Interface mutations in a minibinder against a Spirochaetales beta-ketoacyl synthase-like protein

The target was a beta-ketoacyl synthase-like N-terminal domain-containing protein from Spirochaetales, possibly represented by a single domain: MSGGICVSHTTAWAPGLVTPDDWKQWARGGKEIARTNDAPKLEYTDPLFRRRLSQISRMTIQVVHDELEKSNCGRTIRQVFVSCRGELAREFSVSKMLIEDKAVLPASFSLSVFNTPIALATLAFALHGGYTVMFPSKGNFRDAFAGACAPVLSGSEEQIMLVYADELPVEEYSGLRTESCIPFAFAALISAEPGTGISLTDMEDVPQEPATFLKQIILKDTSF

The starting design was a 91-residue minibinder: SKEKYKKLTEELWDYHRQLMKLKSKFHDLLMAGADPKKIDDILKEIKKIGKKMKKIGKHSKSLKEFVKMMVKGEMLQAKPVKKLLEEQKKQ

The predicted pose of the binder on its target:
Amino acid sequence: MSGGICVSHTTAWAPGLVTPDDWKQWARGGKEIARTNDAPKLEYTDPLFRRRLSQISRMTIQVVHDELEKSNCGRTIRQVFVSCRGELAREFSVSKMLIEDKAVLPASFSLSVFNTPIALATLAFALHGGYTVMFPSKGNFRDAFAGACAPVLSGSEEQIMLVYADELPVEEYSGLRTESCIPFAFAALISAEPGTGISLTDMEDVPQEPATFLKQIILKDTSF
Amino acid sequence: SKEKYKKLTEELWDYHRQLMKLKSKFHDLLMAGADPKKIDDILKEIKKIGKKMKKIGKHSKSLKEFVKMMVKGEMLQAKPVKKLLEEQKKQ
Repeated sequence: MSGGICVSHTTAWAPGLVTPDDWKQWARGGKEIARTNDAPKLEYTDPLFRRRLSQISRMTIQVVHDELEKSNCGRTIRQVFVSCRGELAREFSVSKMLIEDKAVLPASFSLSVFNTPIALATLAFALHGGYTVMFPSKGNFRDAFAGACAPVLSGSEEQIMLVYADELPVEEYSGLRTESCIPFAFAALISAEPGTGISLTDMEDVPQEPATFLKQIILKDTSF
Repeated sequence: SKEKYKKLTEELWDYHRQLMKLKSKFHDLLMAGADPKKIDDILKEIKKIGKKMKKIGKHSKSLKEFVKMMVKGEMLQAKPVKKLLEEQKKQ
């Protein structure tokens, strides 16, 4: 790998973690993300736009909003969206509708796909740099991160916005919740070469779980 | 056992993620007007994943109910959603 990458301007949202100190305590193991359906209010968006948004979409929009504010990056920035389980609540609703009512609304199906959270964020903030979506299996966040870094390392992009989000599985699936089923989202800028933020030279140092990655970033980022 | 249940649950979530990837590909191919053979190949892959999930679902009542919702819902979605999206595209 020729040259390293820098991770900067990290933003995050999770139920029960509000202040920077809350996040630092979480990263040290002293506080936990609340396993609830709580979600950002998105008061800076059009009320009709934010009506009936899923937890994952609301969290995605929030961390992208905060990223644009924190980094002052342009609207042409390319995004890479990472999610392990996607729009669970919407997917459940569509499946229930088909099983119980034997009917489906085409719009509901289209909104249940993995790219919905980032697509809605691009509409909310008029982002026109484009996005890609990645769906790492459990224990493979590193692969998604390496894929996100490729445009920066090749020089085709000066920087990209990495966005991760997963929501709490719906209550109907509560018996299937595991330790990794915690609701949270984060965004960060990825750039090449010497820059601001945390330098990552070796992909082997990137954790395989998104929560572990975010904890490491928070503990190293003095400006978080 | 508690450890076995956890392992099966994570495996089930991994198959669910594979189904949702296939669902996204199915949607994209329909919107692009792709060859019906490619669409049918995606539907066959969905069916194969569903069979693997059903095997996991036999290990507990909780897993069985999750698998029932997902597999039946995804199988039911494939045919009527394909028709509806094809009809919308012709508009």

The site on the target combined helices and loops. Target residues F92, V94, L98 and I99 formed a hydrophobic surface beside the acidic E91. Other target patches comprised F109 to N115, C84 and R85, F135 to G139, and P169 to C181. The binder faced these surfaces with helices 1 and 3.

All structures and outcomes were computed, and none was confirmed by experiment. Each mutant was made from and compared with the reference, meaning the most favorable design up to that point, initially the starting sequence.

(1) The binder with T9I/M69Y was predicted to bind the target far less avidly than the reference. Binder T9 had rested against target L176 and T178, while binder M69 had lain among target F92, S95, I99 and Y173. The mutant could not be placed reliably on the target. A rigid tyrosine may have fitted poorly where flexible methionine had sat, but neither mutation was tested alone.

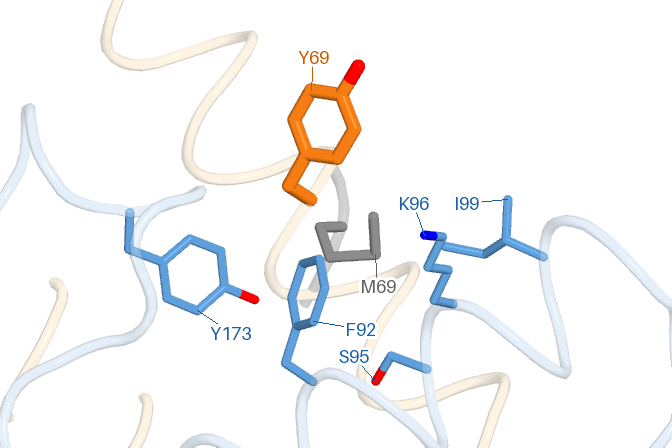
M69Y overlaid on the reference pose near target F92, S95, I99 and Y173, with the old side chain in gray, the new one in orange and target residues in blue. In every panel, a dashed line is a polar contact in that particular model; the discussion ignores those that don't recur across predictions.

(2) The K23Y mutant was expected to lose much of its affinity for the target. In helix 1, binder K23 had touched target F109 and formed a hydrogen bond to target S112. With tyrosine, no dependable binding arrangement emerged. Lysine offers a slender hydrocarbon stem and a charged hydrogen-bond donor at its tip, a combination that a bulky neutral ring probably could not replace.

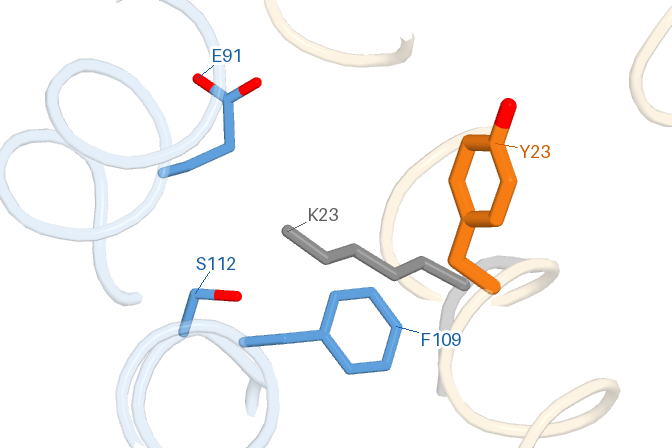
K23Y overlaid on the reference pose, with target E91, F109 and S112.

(3) Owing to K23Q/F66Y, the modelled complex weakened greatly. Besides replacing the lysine that met target F109 and S112, this mutant added a hydroxyl to binder F66, which had lain against target Y173 and L176. Its position on the target was uncertain. Loss of the positive charge or a polar group in a hydrophobic contact could each have been responsible.

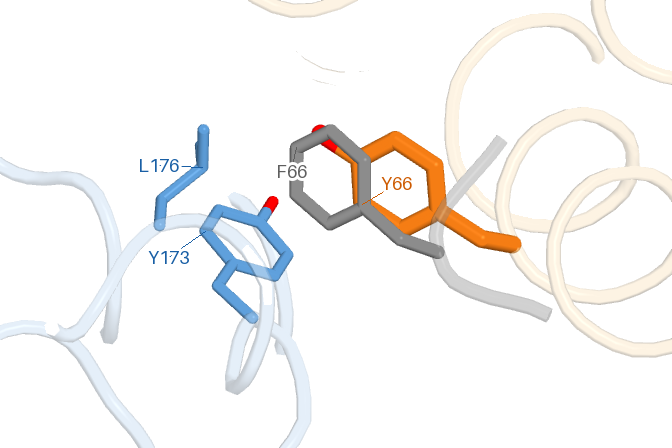
F66Y with target Y173 and L176.

(4) With K72F, predicted binding deteriorated sharply versus the reference. Binder K72, in helix 3, had leaned on target I99. Although phenylalanine is ordinarily a reasonable partner for isoleucine, the mutant had no well-defined placement. The ring may have been too bulky here, though the original contact alone did not explain so large a loss.

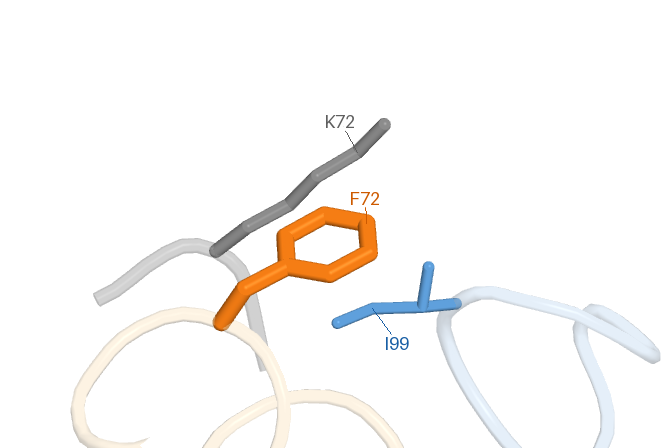
K72F overlaid on the reference pose beside target I99.

(5) The binder bearing K23E/Q88I was predicted to engage the target far less tightly than the reference did. Binder Q88 had only grazed target P106, whereas binder K23 had contacted target F109 and S112. No trustworthy contacts could be assigned to the mutant. A glutamate at position 23 might have been repelled by target E91. Q88I could not be cleared of blame, but the tyrosine, glutamine and glutamate results together suggested a need for the lysine.

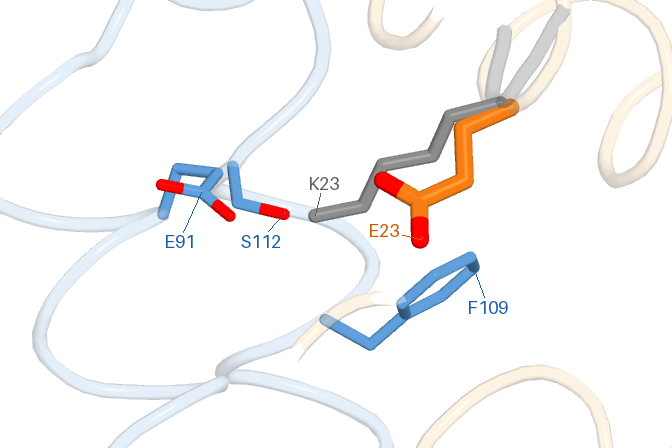
K23E overlaid on the reference pose, with target E91, F109 and S112.

(6) The binder with R17K/L76Y was expected to bind much less avidly than the reference. Binder R17 had reached target C84, F135, P136 and S137, donating hydrogen bonds to the backbone of F135 and P136. Binder L76 had met target L98 and I99. The mutant did not settle into a credible complex. Lysine has fewer hydrogen-bond donors than arginine, and tyrosine is larger and more polar than leucine, so either change might have disturbed the fit.

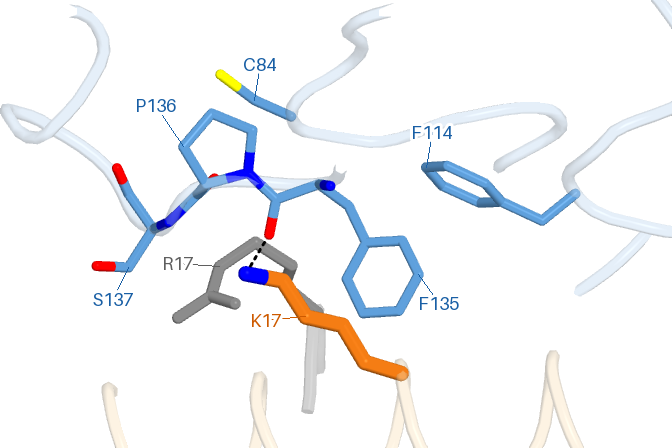
R17K with target C84, F114, F135, P136 and S137.

(7) The M70R mutant was predicted to gain greatly in affinity and became the reference. Binder M70, in helix 3, had lain against target E91 without offering its charge a partner. Arginine preserved that contact and added a salt bridge, which plausibly accounted for much of the gain. Elsewhere, binder L12 now touched target L176, and binder H16 met target R85 and hydrogen-bonded to its backbone, while binder L85 lost contact with target F109.

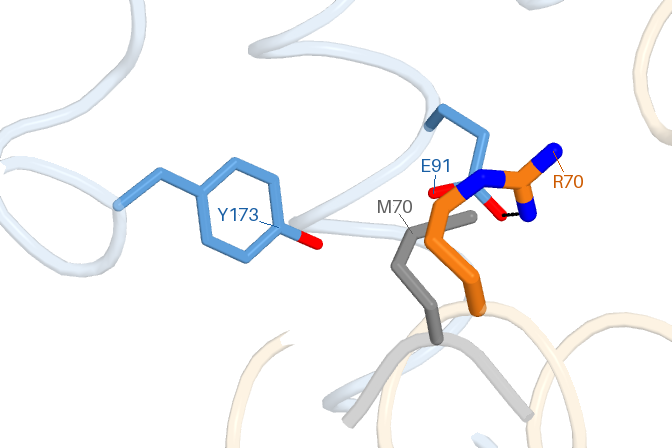
M70R with target E91 and Y173.

(8) Owing to K72N/E74K, the computed complex became far weaker. Binder K72 had contacted target I99, and binder E74 had only brushed target S95. The mutant's binding geometry was unresolved. Asparagine may have been too short to cover the isoleucine, and the charge reversal at position 74 may have altered the electrostatics of helix 3, but the two effects could not be separated.

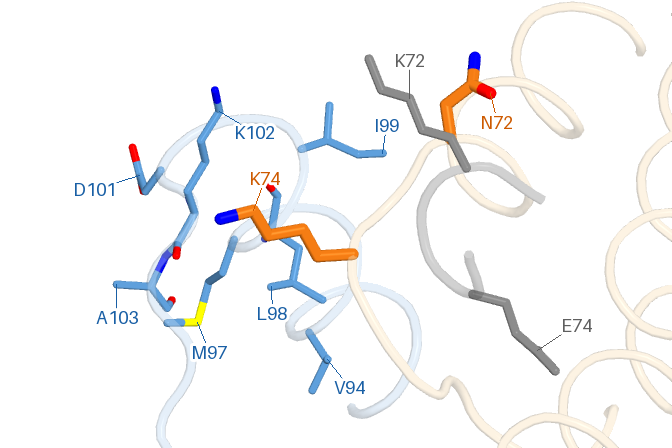
K72N/E74K overlaid on the reference pose, with target residues including V94, L98, I99 and D101.

(9) With S24Q/E65F, predicted binding improved over the reference, and both mutations were kept alongside M70R. Binder S24 had scarcely reached target V113 and F114. The longer glutamine lay against target V113 and N115 and hydrogen-bonded to the N115 backbone. Binder E65 had made no consistent contact, whereas phenylalanine joined the aromatic rings of target F92 and Y173. Each mutation thus extended the interface, and their separate contributions remained unknown.

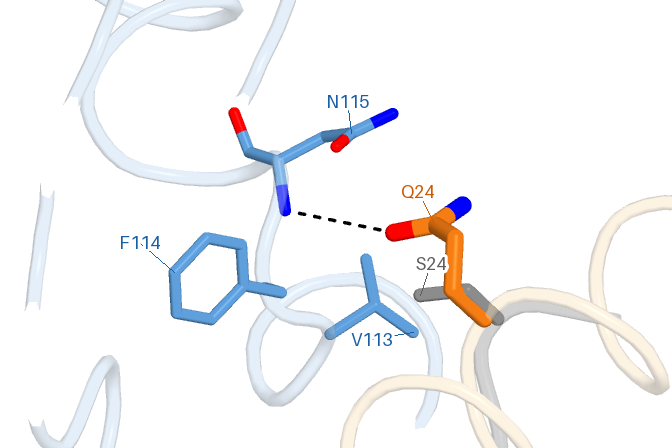
S24Q with target V113, F114 and N115.

(10) The binder bearing K72E was predicted to engage the target more tightly than the reference did, and it became the new reference. Glutamate touched target I99 as lysine had, so the contacts did not explain the gain. Both residues have a flexible stem ending in a charge, unlike the phenylalanine and asparagine tried in earlier backgrounds. The negative charge may also have suited the neighborhood of target K96, although no salt bridge was seen.

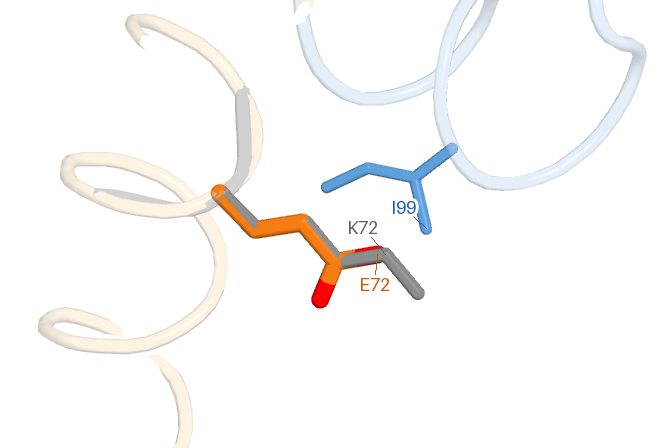
K72E beside target I99.

(11) The binder with R17N/F26M was expected to bind about as avidly as the reference, which was left unchanged. Binder R17 had contacted target C84 and P136 and hydrogen-bonded to the C84 backbone, while asparagine bonded to the backbone of both. Binder F26 had rested on target F109, which methionine only skimmed. Binder H16 also gained contact with target L88, and binder H27 formed a hydrogen bond to target S110. Backbone hydrogen bonding may therefore have mattered more than charge at position 17, although the two mutations could have offset each other.

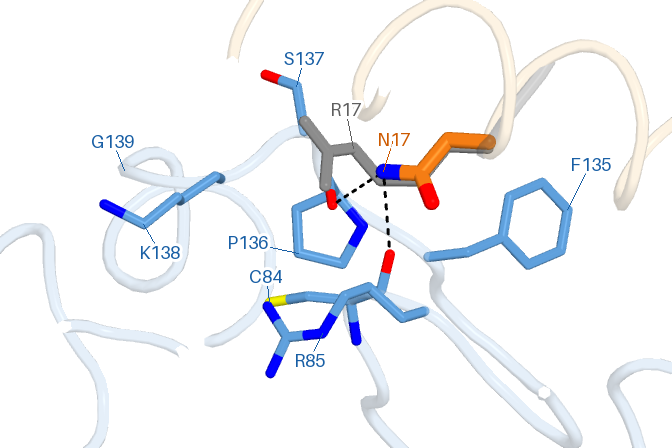
R17N with target C84, R85 and F135 to G139.

(12) The F26E mutant was predicted to lose a great deal of affinity. Glutamate did not maintain the contact with target F109, and the binder shifted on the target. Binder Q24 no longer lay against target N115, and binder Q77 lost both its hydrogen bond to target S95 and its contact with F109. Because methionine had been tolerated in the preceding mutant with little contact, the penalty probably arose from placing a charge beside a hydrophobic ring.

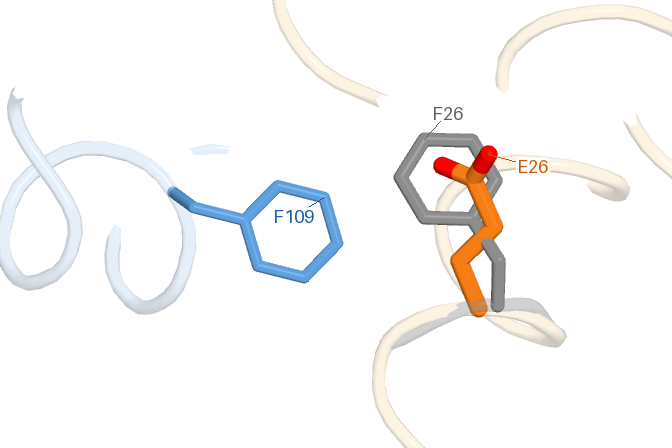
F26E with target F109.

(13) Owing to W13F/H27Y, the modelled complex weakened severely. Binder W13 had spanned target R85, L88, P169 and L176 and hydrogen-bonded to the L176 backbone. Phenylalanine, which is smaller and lacks the indole NH, retained only the contacts with R85 and L176. Tyrosine at binder position 27 kept target F109 and V113 and added S110. New contacts by binder E10 and R17 came with losses between binder L12, D14 and Q77 and target L176, K138 and S95, respectively. Removal of the tryptophan seemed the likelier cause, but it was not isolated.

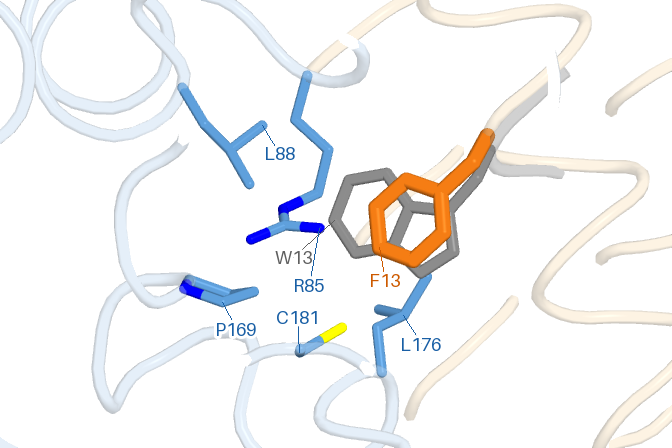
W13F with target R85, L88, P169, L176 and C181.

(14) With L12S/L76F, predicted binding fell far below that of the reference. Binder L12 had touched target L176, whereas serine found no lasting partner. The binder moved, and its residue 76 left target L98 and I99 for Y173 and L176. Binder D14 also parted from target K138, and binder Q77 lost its contact with target V94 and its hydrogen bond to S95. Both aromatic replacements of L76 had now appeared in unfavorable mutants, suggesting a preference for leucine, though each had come with a second mutation.

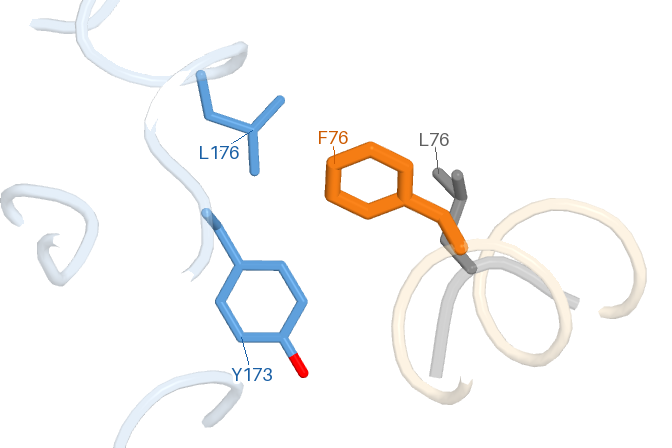
L76F with target Y173 and L176, the reference binder overlaid on the mutant's pose.

(15) The binder bearing F65Y was predicted to engage the target about as tightly as the reference did, and the mutation was not adopted. Tyrosine met target F92 and Y173 just as phenylalanine had. The aromatic ring appeared to supply the useful interaction, with the hydroxyl accommodated at no evident cost or benefit.

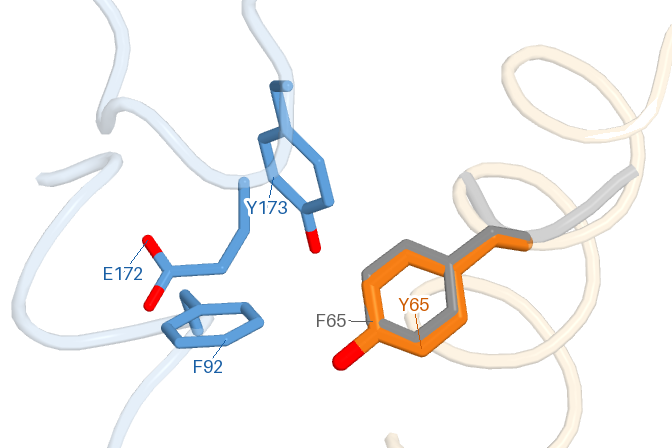
F65Y with target F92, E172 and Y173.

(16) The binder with L63M was expected to bind roughly as avidly as the reference, so leucine was retained. Binder L63 had rested against target L176, which methionine hardly reached. Binder F26 also lost contact with target F109, and binder E74 came near the similarly charged target E91. The absence of a clear penalty suggested that the contacts made by L63 and F26 were secondary.

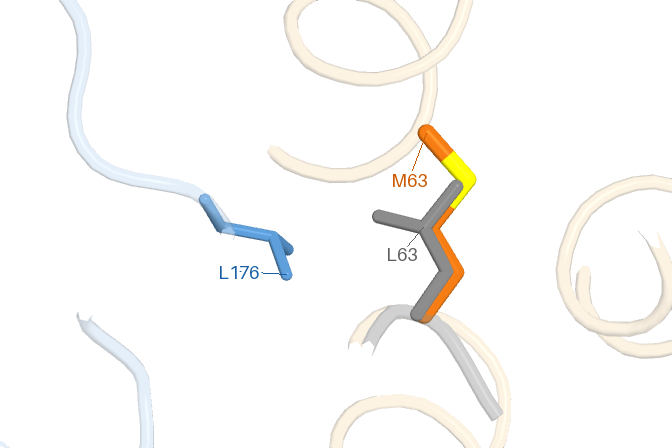
L63M beside target L176.

(17) The H16F mutant was predicted to lose affinity and was set aside. Binder H16 had contacted target R85 and hydrogen-bonded to its backbone. Phenylalanine touched target R85 and L88 but could not form that bond. Binder R17 gained contacts with target F135 and G139, and binder M20 exchanged target F114 for F135, while binder W13 and K23 parted from target P169 and F109, respectively. The added hydrophobic contact apparently did not compensate for the missing hydrogen bond and the rearranged contacts along helix 1.

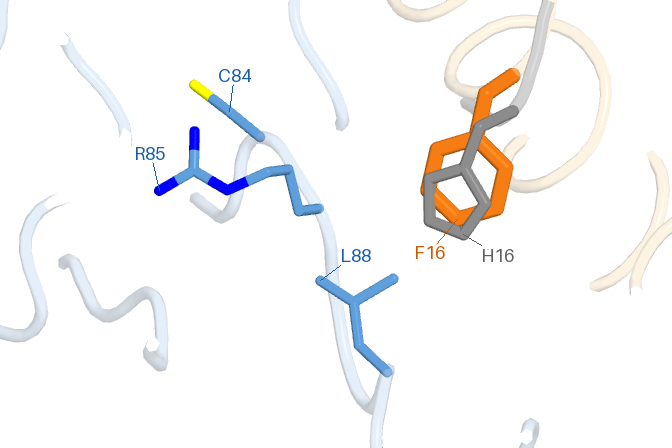
H16F with target C84, R85 and L88.

The best design overall was mutant 10, which carried S24Q/E65F/M70R/K72E. It had a confidently modelled interface and was predicted to bind far more strongly than the starting design.

Its sequence was: SKEKYKKLTEELWDYHRQLMKLKQKFHDLLMAGADPKKIDDILKEIKKIGKKMKKIGKHSKSLKFFVKMRVEGEMLQAKPVKKLLEEQKKQ

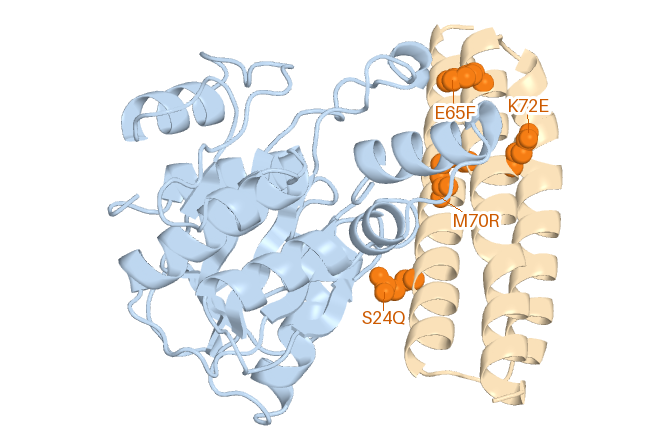
The final complex, with the target in pale blue, the binder in pale orange and the S24Q/E65F/M70R/K72E side chains as orange spheres.

Taken together, the predictions favored a binder that answered target E91 with long, positively charged side chains. Binder R70 and K23 both formed salt bridges to it in the final model, and every mutant lacking K23 fared far worse. Along binder helix 1, they favored side chains able to hydrogen-bond to the target backbone: tryptophan at 13, histidine at 16, arginine or possibly asparagine at 17, and glutamine at 24. Along helix 3, they favored hydrophobic cover for target F92, L98, I99, Y173 and L176, supplied by phenylalanine or tyrosine at 65, phenylalanine at 66, flexible methionine at 69 and leucine at 76. Glutamate was the preferred residue tried at 72, and binder Q77, never mutated, added hydrogen bonds to target E91 and S95.

The clearest changes to avoid in the binder, according to the predictions, were tyrosine at 23, phenylalanine at 16 or 72, and a negative charge at 26 beside target F109. Evidence from paired mutations also argued, less firmly, against a smaller ring at 13, tyrosine at 66 or 69, and aromatic residues at 76.